# Nanobody variants against an integron gene cassette protein

The target is a bacterial integron gene cassette protein. Its binding site consists mainly of beta strands and neighbouring loops, where charged and aromatic side chains lie close together.

Target sequence: MNMQLLQDIVEREFPDIISSTVLGEVNELRIFLNDGSFMDVWLSLKLNGRYSYHWERRALDNTVYRHDNAPHLKWQSVSTFPKHYHDGSEGNVTASYISDDPEMAVREFLLFVRETVTLRNE

Starting nanobody (VHH) sequence: EVQLVESGGGVVQPGGSLRLSCAASGFTIRDYYLYWYRQAAGIERELIASIDDEGDAGYVDSVKGRFTISRDNSENTMYLQMNSLRAEDTGLYYCASERSFSFNSPDDDFYWGQGTLVTVSS

Co-folded model of the target and the binder:
């Protein structure tokens, strides 16, 4: 996946919630959001299909949200393992139904961000 | 320059014990998730144990209660203590490391060892 292409897509489609974006050194994209939170997107260059989509909010309300598929066996009872979703905190882990296509996945997660910020009047 | 080197494999009778080591060089394991995989003849490599950067371990059902993964960050080494060995535990055992997500990290995201052979036979 070309991270420059993903950067262009999110800036074009989500300008209402994004303040800026930065490409990282190893196939990474940081998306700064208007509320002061950020989303980090990482796609492995060595392990095809390995990813992390992390929404960082600890500085705002002490929460994090993350979809990833690192096969931590402590989460093996999650029905979508190795895919899993940290829902509000690192220890609160549930099934992840995010798309396996990174372009779709990032759109899905940014839609969740937009909806969540709207419901919290942020 | 980056290496993971397994040792401690050998021949043992059913019910015996072995301790595998995985020594890392060229990087520091502190910021890595660590894994043991095994591969029996004619079968794809199977993840059997994991330990995260905070020391939380997980196991597949077939080894739970018999195998213990541990890490020693000061010795830059991971271990697998294998007790109550069975014939079906025979195979090539690989360690692997995966960088925990950290934006803008310069390190590669995944490394494999070369494998160490464990044979359980009477």
């Amino acid at each position: 996946m070309n991270m420059q292409l993903l950067q262009d897509i999110v800036e074009r489609e989500f300008p209402d919630i994004i303040s800026s974006t930065v490409l990282g050194e190893v196939n990474e994209l940081r998306i700064f959001l208007n509320d002061g939170s950020f989303m980090d997107v990482w796609l492995s260059l060595k392990l095809n299909g390995r990813y992390s989509y992390h929404w960082e909010r600890r500085a705002l309300d002490n929460t994090v949200y993350r979809h990833d598929n690192a096969p931590h066996l402590k989460w093996q009872s999650v029905s979508t393992f190795p895919k899993h979703y940290h829902d509000g905190s690192e220890g609160n882990v549930t099934a992840s139904y995010i798309s396996d296509d990174p372009e779709m996945a990032v759109r899905e997660f940014l839609l969740f961000v937009r909806e969540t910020v709207t419901l919290r009047n942020e | 320059e980056v290496q993971l080197v397994e040792s401690g494999g050998g021949v043992v009778q059913p019910g015996g014990s072995l301790r595998l080591s995985c020594a890392a060089s060229g990087f520091t394991i502190r910021d890595y998730y660590l894994y043991w995989y095994r591969q029996a003849a004619g079968i794809e490599r199977e993840l059997i144990a994991s330990i995260d950067d905070e020391g939380d371990a997980g196991y597949v059902d077939s080894v739970k209660g018999r195998f213990t993964i541990s890490r020693d960050n000061s010795e830059n080494t991971m271990y697998l203590q294998m007790n109550s060995l069975r014939a079906e535990d025979t195979g090539l055992y690989y360690c692997a490391s995966e960088r925990s997500f950290s934006f803008n990290s310069p390190d590669d995201d995944f490394y494999w060892g070369q494998g160490t052979l464990v044979t359980v036979s009477s």

All structures and binding outcomes here are computed by a model, not measured. Residues are numbered sequentially along each chain, without an antibody numbering scheme.

At the start, the binder's CDR1, CDR2 and nearby framework meet the target loop from Pro71 to Gln76. CDR3 covers the target strands bearing Glu28, Asp40 and Trp42, and reaches the loop holding Lys46 and Arg50.

## The His72 loop and the middle of CDR3

Design 1 puts threonine in place of Tyr33, asparagine in place of Tyr59 and asparagine in place of Ser102. For predicted binding, these edits are inconsequential, and the start remains the running best. Thr33 still rests against target His72 and adds a hydrogen bond to it. Binder position 59 bonds to target Gln76 through its backbone, which may explain why another side chain serves, while position 102 only grazes target Glu28 in either form.

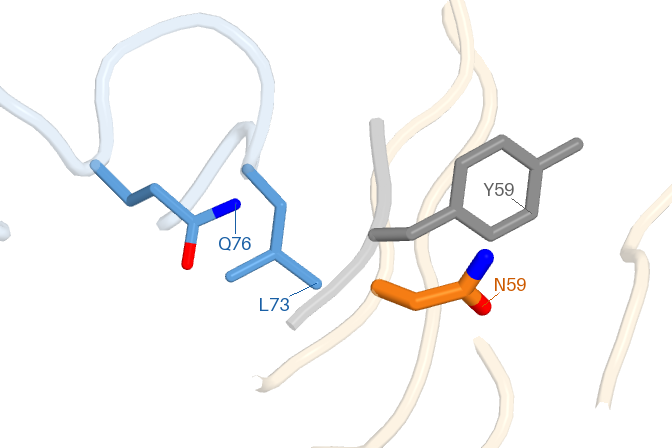
Asparagine in place of Tyr59 near target Leu73 and Gln76, with the old side chain gray, the new one orange and target residues blue. Here and below, any dashes link polar atoms that lie close in one sampled model; the description keeps to bonds found in a majority of the models.

Design 2 has glycine in place of Ser102. This variant is modelled to bind about as well as the running best and is not kept. Serine makes only glancing contact with target Glu28, as does glycine, so there appears to be little to lose.

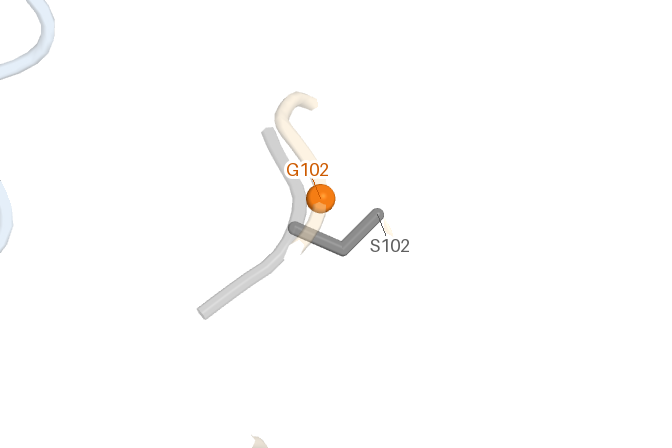
Glycine in place of Ser102, with no target residue near enough to draw.

## Around target Lys74, Arg50 and Glu28

Design 3 has tyrosine in place of Asp52 and lysine in place of Gly58. Per the model, the pair probably lowers affinity greatly. Binder Asp52 forms a salt bridge with target Lys74, and Gly58 lies just beside that lysine. The variant cannot be placed reliably, so its contacts are unknown, but lost charge pairing, repulsion between lysines and added bulk are all plausible causes.

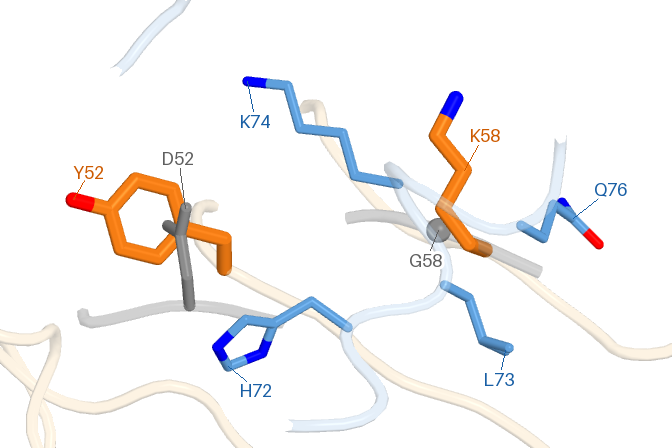
Lysine in place of Gly58 and tyrosine in place of Asp52, with target His72, Leu73, Lys74 and Gln76.

Design 4, bearing tyrosine in place of Asp56, is predicted to underperform the running best. The aspartate both lies against target Lys74 and pairs with its charge, whereas tyrosine keeps only the packing. As the edit stands alone, it suggests that negative charge is useful here.

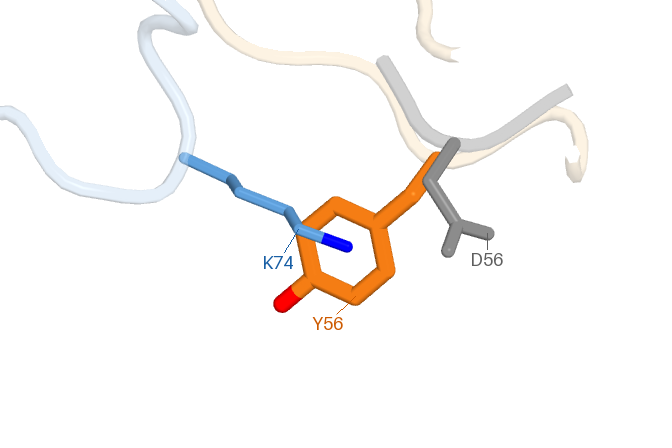
Tyrosine in place of Asp56, with target Lys74.

Design 5 has arginine in place of Glu98, threonine in place of Ser105 and arginine in place of Asp109. Against the target, it is computed to perform far worse than the running best, and no dependable binding arrangement emerges. Binder Glu98 normally forms a salt bridge with target Arg50, while the other edited residues make only marginal contact. Reversing two charges near target Arg50 and Lys46 likely creates repulsion, though no single edit can be blamed.

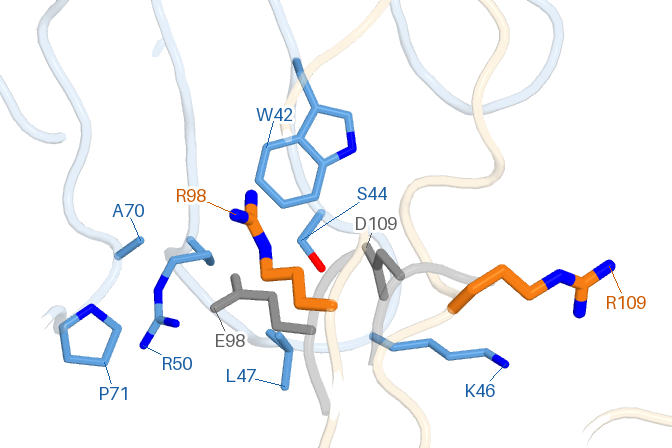
Arginine in place of Glu98 and of Asp109, with target residues including Trp42, Lys46 and Arg50.

Design 6 has glutamine in place of Asp56, tryptophan in place of Gly58 and tyrosine in place of Phe103. For predicted binding, the combination is very harmful and leaves the binder's position uncertain. It removes a charged partner of target Lys74, adds bulk beside the same loop, and puts a hydroxyl on the ring that lies over target Gly24, Leu29 and Arg30. Any of these could contribute.

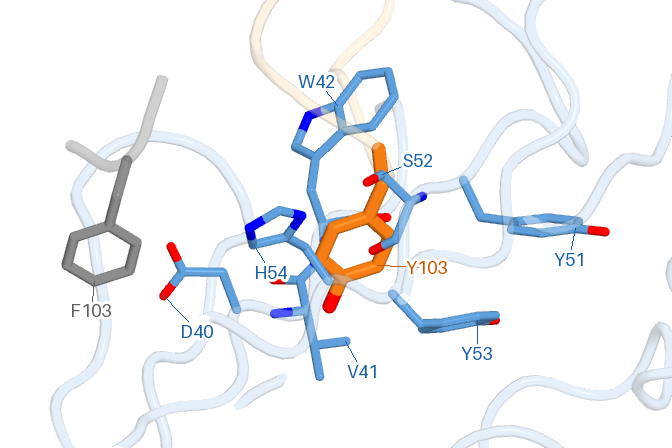
Tyrosine in place of Phe103, overlaid on the earlier pose, with target residues including Asp40, Trp42, Ser52 and His54.

Design 7 has asparagine in place of Asp52 and isoleucine in place of Ser105. It is modelled to bind better and becomes the running best, carrying both edits forward. Asn52 gives up the salt bridge to target Lys74 and just brushes His72, while Ile105, like the serine, hardly reaches target Val26 and Glu28.

Elsewhere, binder Tyr33, Glu98 and Arg99 gain packing against target Ala70, Arg50 and Trp42 respectively, and binder Phe101 leaves Trp42. The edited residues' own contacts do not explain the gain, which may come from this wider resettling.

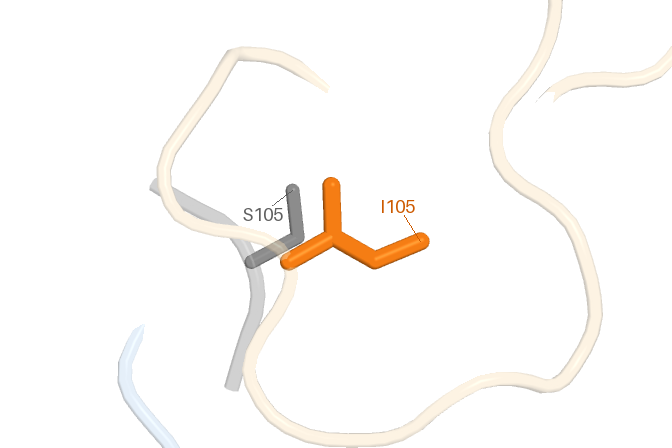
Isoleucine in place of Ser105, with no target residue near enough to draw.

## CDR2 beside target Leu73

Design 8 has tryptophan in place of Ser50, methionine in place of Gly58 and alanine in place of Phe103. Per the model, these edits probably cut affinity sharply, and they yield no trustworthy pose. In the running best, the small Ser50 hydrogen bonds to the backbone of target Leu73, and Phe103 spreads across the target strands. The variant may crowd the first region while emptying the second.

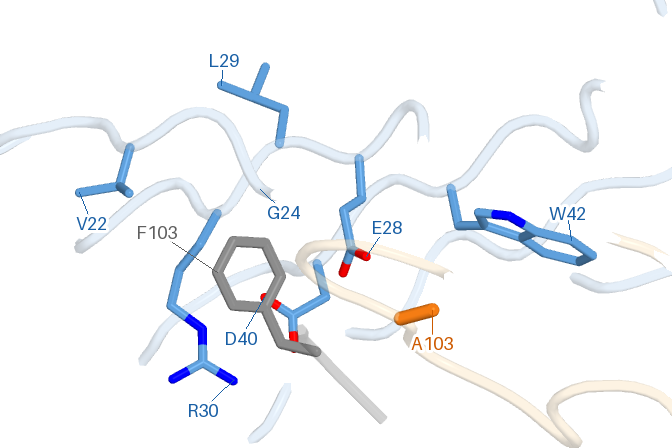
Alanine in place of Phe103, overlaid on the earlier pose, with target residues including Val22, Gly24, Glu28 and Arg30.

Design 9, bearing glutamate in place of Gly58, is predicted to fall far short of the running best. Glycine skims target Leu73 and Lys74, and with glutamate the model finds no convincing fit, despite the nearby positive charge. Variants containing lysine, tryptophan or methionine here fare similarly, which suggests a need for glycine's small size or backbone flexibility. Only this design isolates the position.

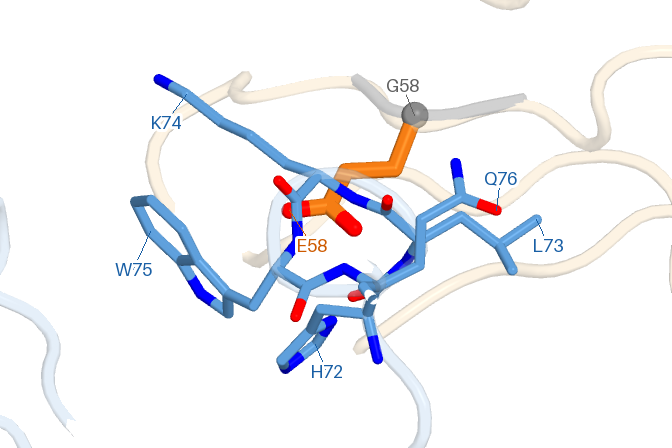
Glutamate in place of Gly58, overlaid on the earlier pose, with target His72 through Gln76.

## CDR3 across the strands and the Lys46 loop

Design 10 puts glycine in place of Ser102, now on the background of design 7. Against the target, it is computed to perform better than the running best, and the edit is kept. Gly102 itself only grazes target Glu28 and Asp40. Binder Phe103 trades target Asp40 for Leu23, binder Asn52 settles against target His72, and the Ile105 backbone bonds to target Glu28, while binder Asn104 loses its bond to target Glu25.

Glycine may let the loop adjust its shape. The same edit is neutral in design 2, so its benefit seems to depend on the surrounding sequence.

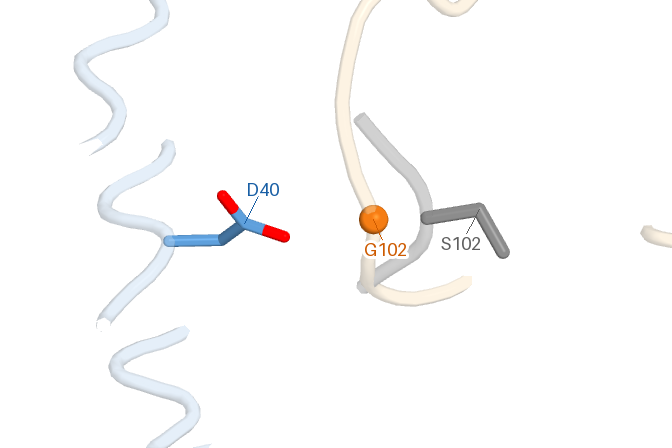
Glycine in place of Ser102, with target Asp40.

Design 11 has asparagine in place of Asp31, proline in place of Arg99 and isoleucine in place of Ser100. For predicted binding, the set is beneficial, and all three edits join the running best. Pro99 stays against target Trp42 but lacks arginine's salt bridge to target Glu28. Ile100 makes a backbone hydrogen bond to target Ser52 where serine has no lasting contact, and position 31 stays off the interface.

Binder Asp108 also gains a backbone bond to target Trp42, though it approaches the like-charged Glu28. Proline and a branched neighbour may hold CDR3 in a shape suited to backbone bonding, but their contributions cannot be separated.

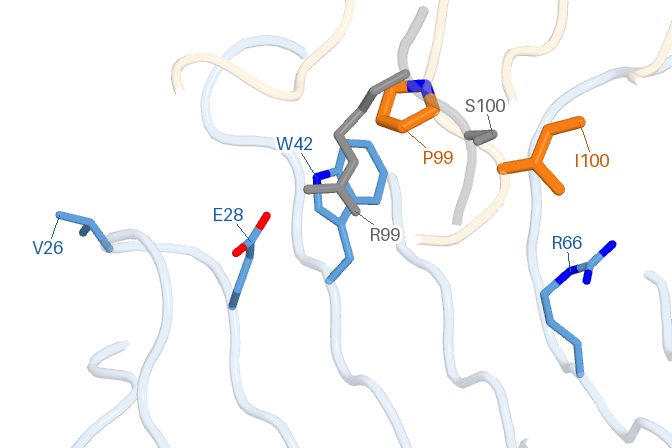
Proline in place of Arg99 and isoleucine in place of Ser100, with target Val26, Glu28, Trp42 and Arg66.

Design 12 has histidine in place of Tyr59 and isoleucine in place of Phe110. It is modelled to bind much like the running best and is not kept. His59 and Ile110 preserve the backbone bonds to target Gln76 and Lys46 respectively, and isoleucine takes over the hydrophobic contact with target Leu47. Gains and losses elsewhere appear to balance.

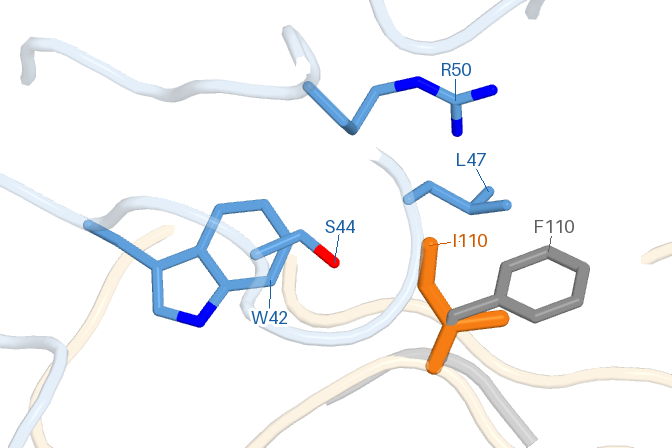
Isoleucine in place of Phe110, with target Trp42, Ser44, Leu47 and Arg50.

Design 13 has valine in place of Ile100 and methionine in place of Phe110. Per the model, the pair probably lowers affinity by a large margin. Val100 loses the backbone bond to target Ser52, and Met110 still touches target Leu47 but no longer bonds to Lys46. Even conservative side-chain edits can apparently shift a loop enough to break its backbone contacts.

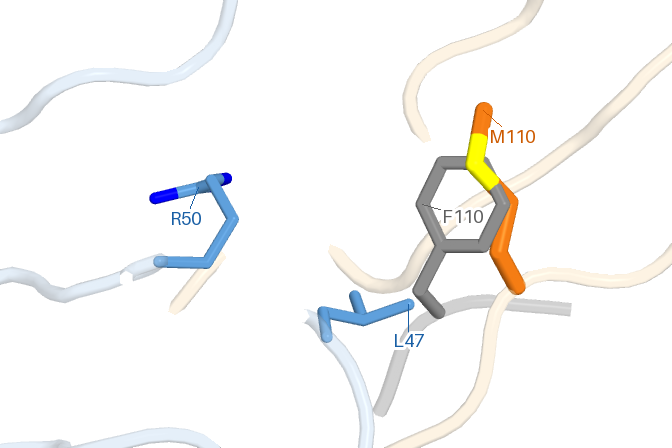
Methionine in place of Phe110, with target Leu47 and Arg50.

Design 14 bears aspartate in place of Glu54, arginine in place of Pro99 and glycine in place of Ile105. It is predicted to underperform the running best badly. The shorter Asp54 loses contact with target Glu90. Arg99 regains its salt bridge to target Glu28 and Gly105 adds a backbone bond there, but binder Asp108 loses its bond to target Trp42 and binder Tyr33 leaves target His72. The local gains may come at the expense of overall fit.

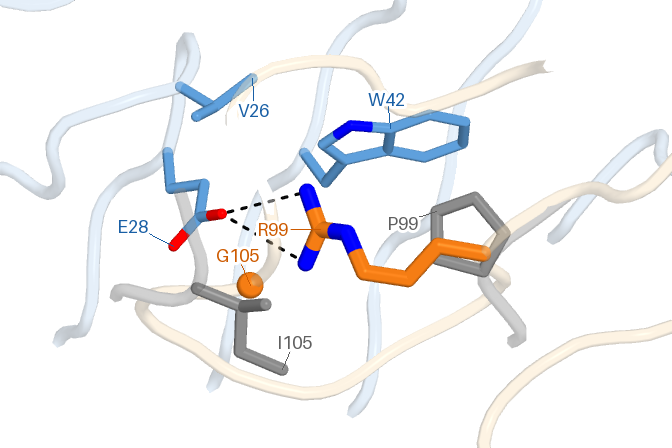
Arginine in place of Pro99 and glycine in place of Ile105, with target Val26, Glu28 and Trp42.

## CDR1 and its neighbours at target His72

Design 15 has aspartate in place of Tyr33, tyrosine in place of Pro106 and asparagine in place of Asp109. Against the target, it is computed to perform far worse than the running best. Asp33 hydrogen bonds to target His72 but loses Ala70, and binder Ser50 and Asp56 lose their bonds to that histidine. Where Asp109 bonds to target Ser44 and the backbone of Leu45 and Lys46, asparagine bonds only to Lys46. Position 106 stays peripheral, so the other edits are the likelier causes.

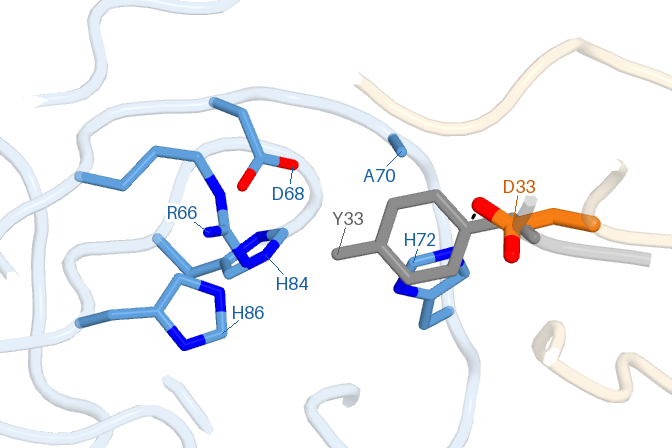
Aspartate in place of Tyr33, with target residues including Asp68, Ala70 and His72.

Design 16 has aspartate in place of Tyr33, aspartate in place of Asn52 and alanine in place of Ile100. For predicted binding, the combination is very harmful. Asp52 restores the salt bridge to target Lys74, but Ala100 loses the backbone bond to target Ser52. As in design 15, Asp33 bonds to target His72 while binder Ser50 and Asp56 cease to, which hints that it disturbs this cluster, although it is never tested alone.

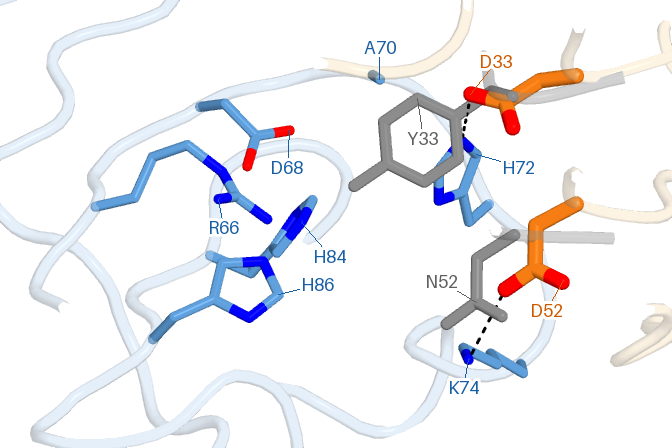
Aspartate in place of Tyr33 and of Asn52, with target residues including Ala70, His72 and Lys74.

## The whole interface

The overall best is design 11, predicted to bind far better than the start, with a confidently modelled interface. It carries Asn31, Asn52, Pro99, Ile100, Gly102 and Ile105.

Its sequence: EVQLVESGGGVVQPGGSLRLSCAASGFTIRNYYLYWYRQAAGIERELIASINDEGDAGYVDSVKGRFTISRDNSENTMYLQMNSLRAEDTGLYYCASEPIFGFNIPDDDFYWGQGTLVTVSS

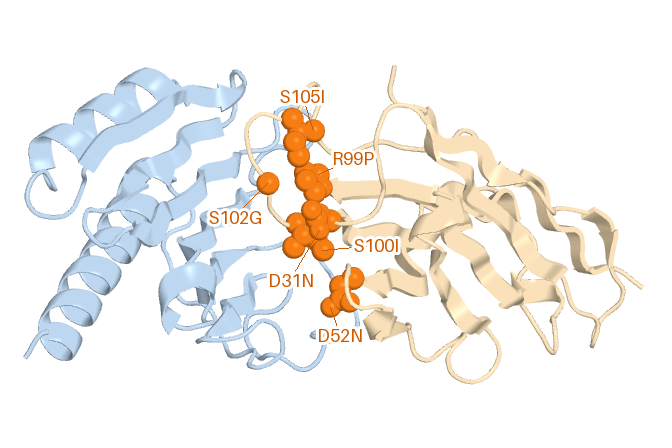
The final complex, with the target pale blue, the binder pale orange and side chains that differ from the start as orange spheres.

At the target's His72 loop, the predictions favor a binder with aromatic Tyr33, small polar Ser50 and neutral Asn52 around the histidine, acidic Asp56 facing target Lys74, and glycine at position 58. Binder position 59 bonds through its backbone and tolerates asparagine or histidine.

Across the strands, they favor Pro99 against target Trp42, Ile100 bonding to target Ser52, flexible Gly102 and the broad hydrophobic ring of Phe103. Acidic Glu98 and Asp109 suit target Arg50 and the Lys46 loop, and phenylalanine or isoleucine at binder position 110 covers target Leu47.

The predictions argue most directly against glutamate at position 58 and tyrosine at position 56. Combined edits also caution against other bulky residues at 58, positive charges at 98 and 109, aspartate at 33, smaller residues at 100 and replacing Phe103. An added salt bridge or hydrogen bond is not favored when the surrounding packing and backbone bonds are lost with it.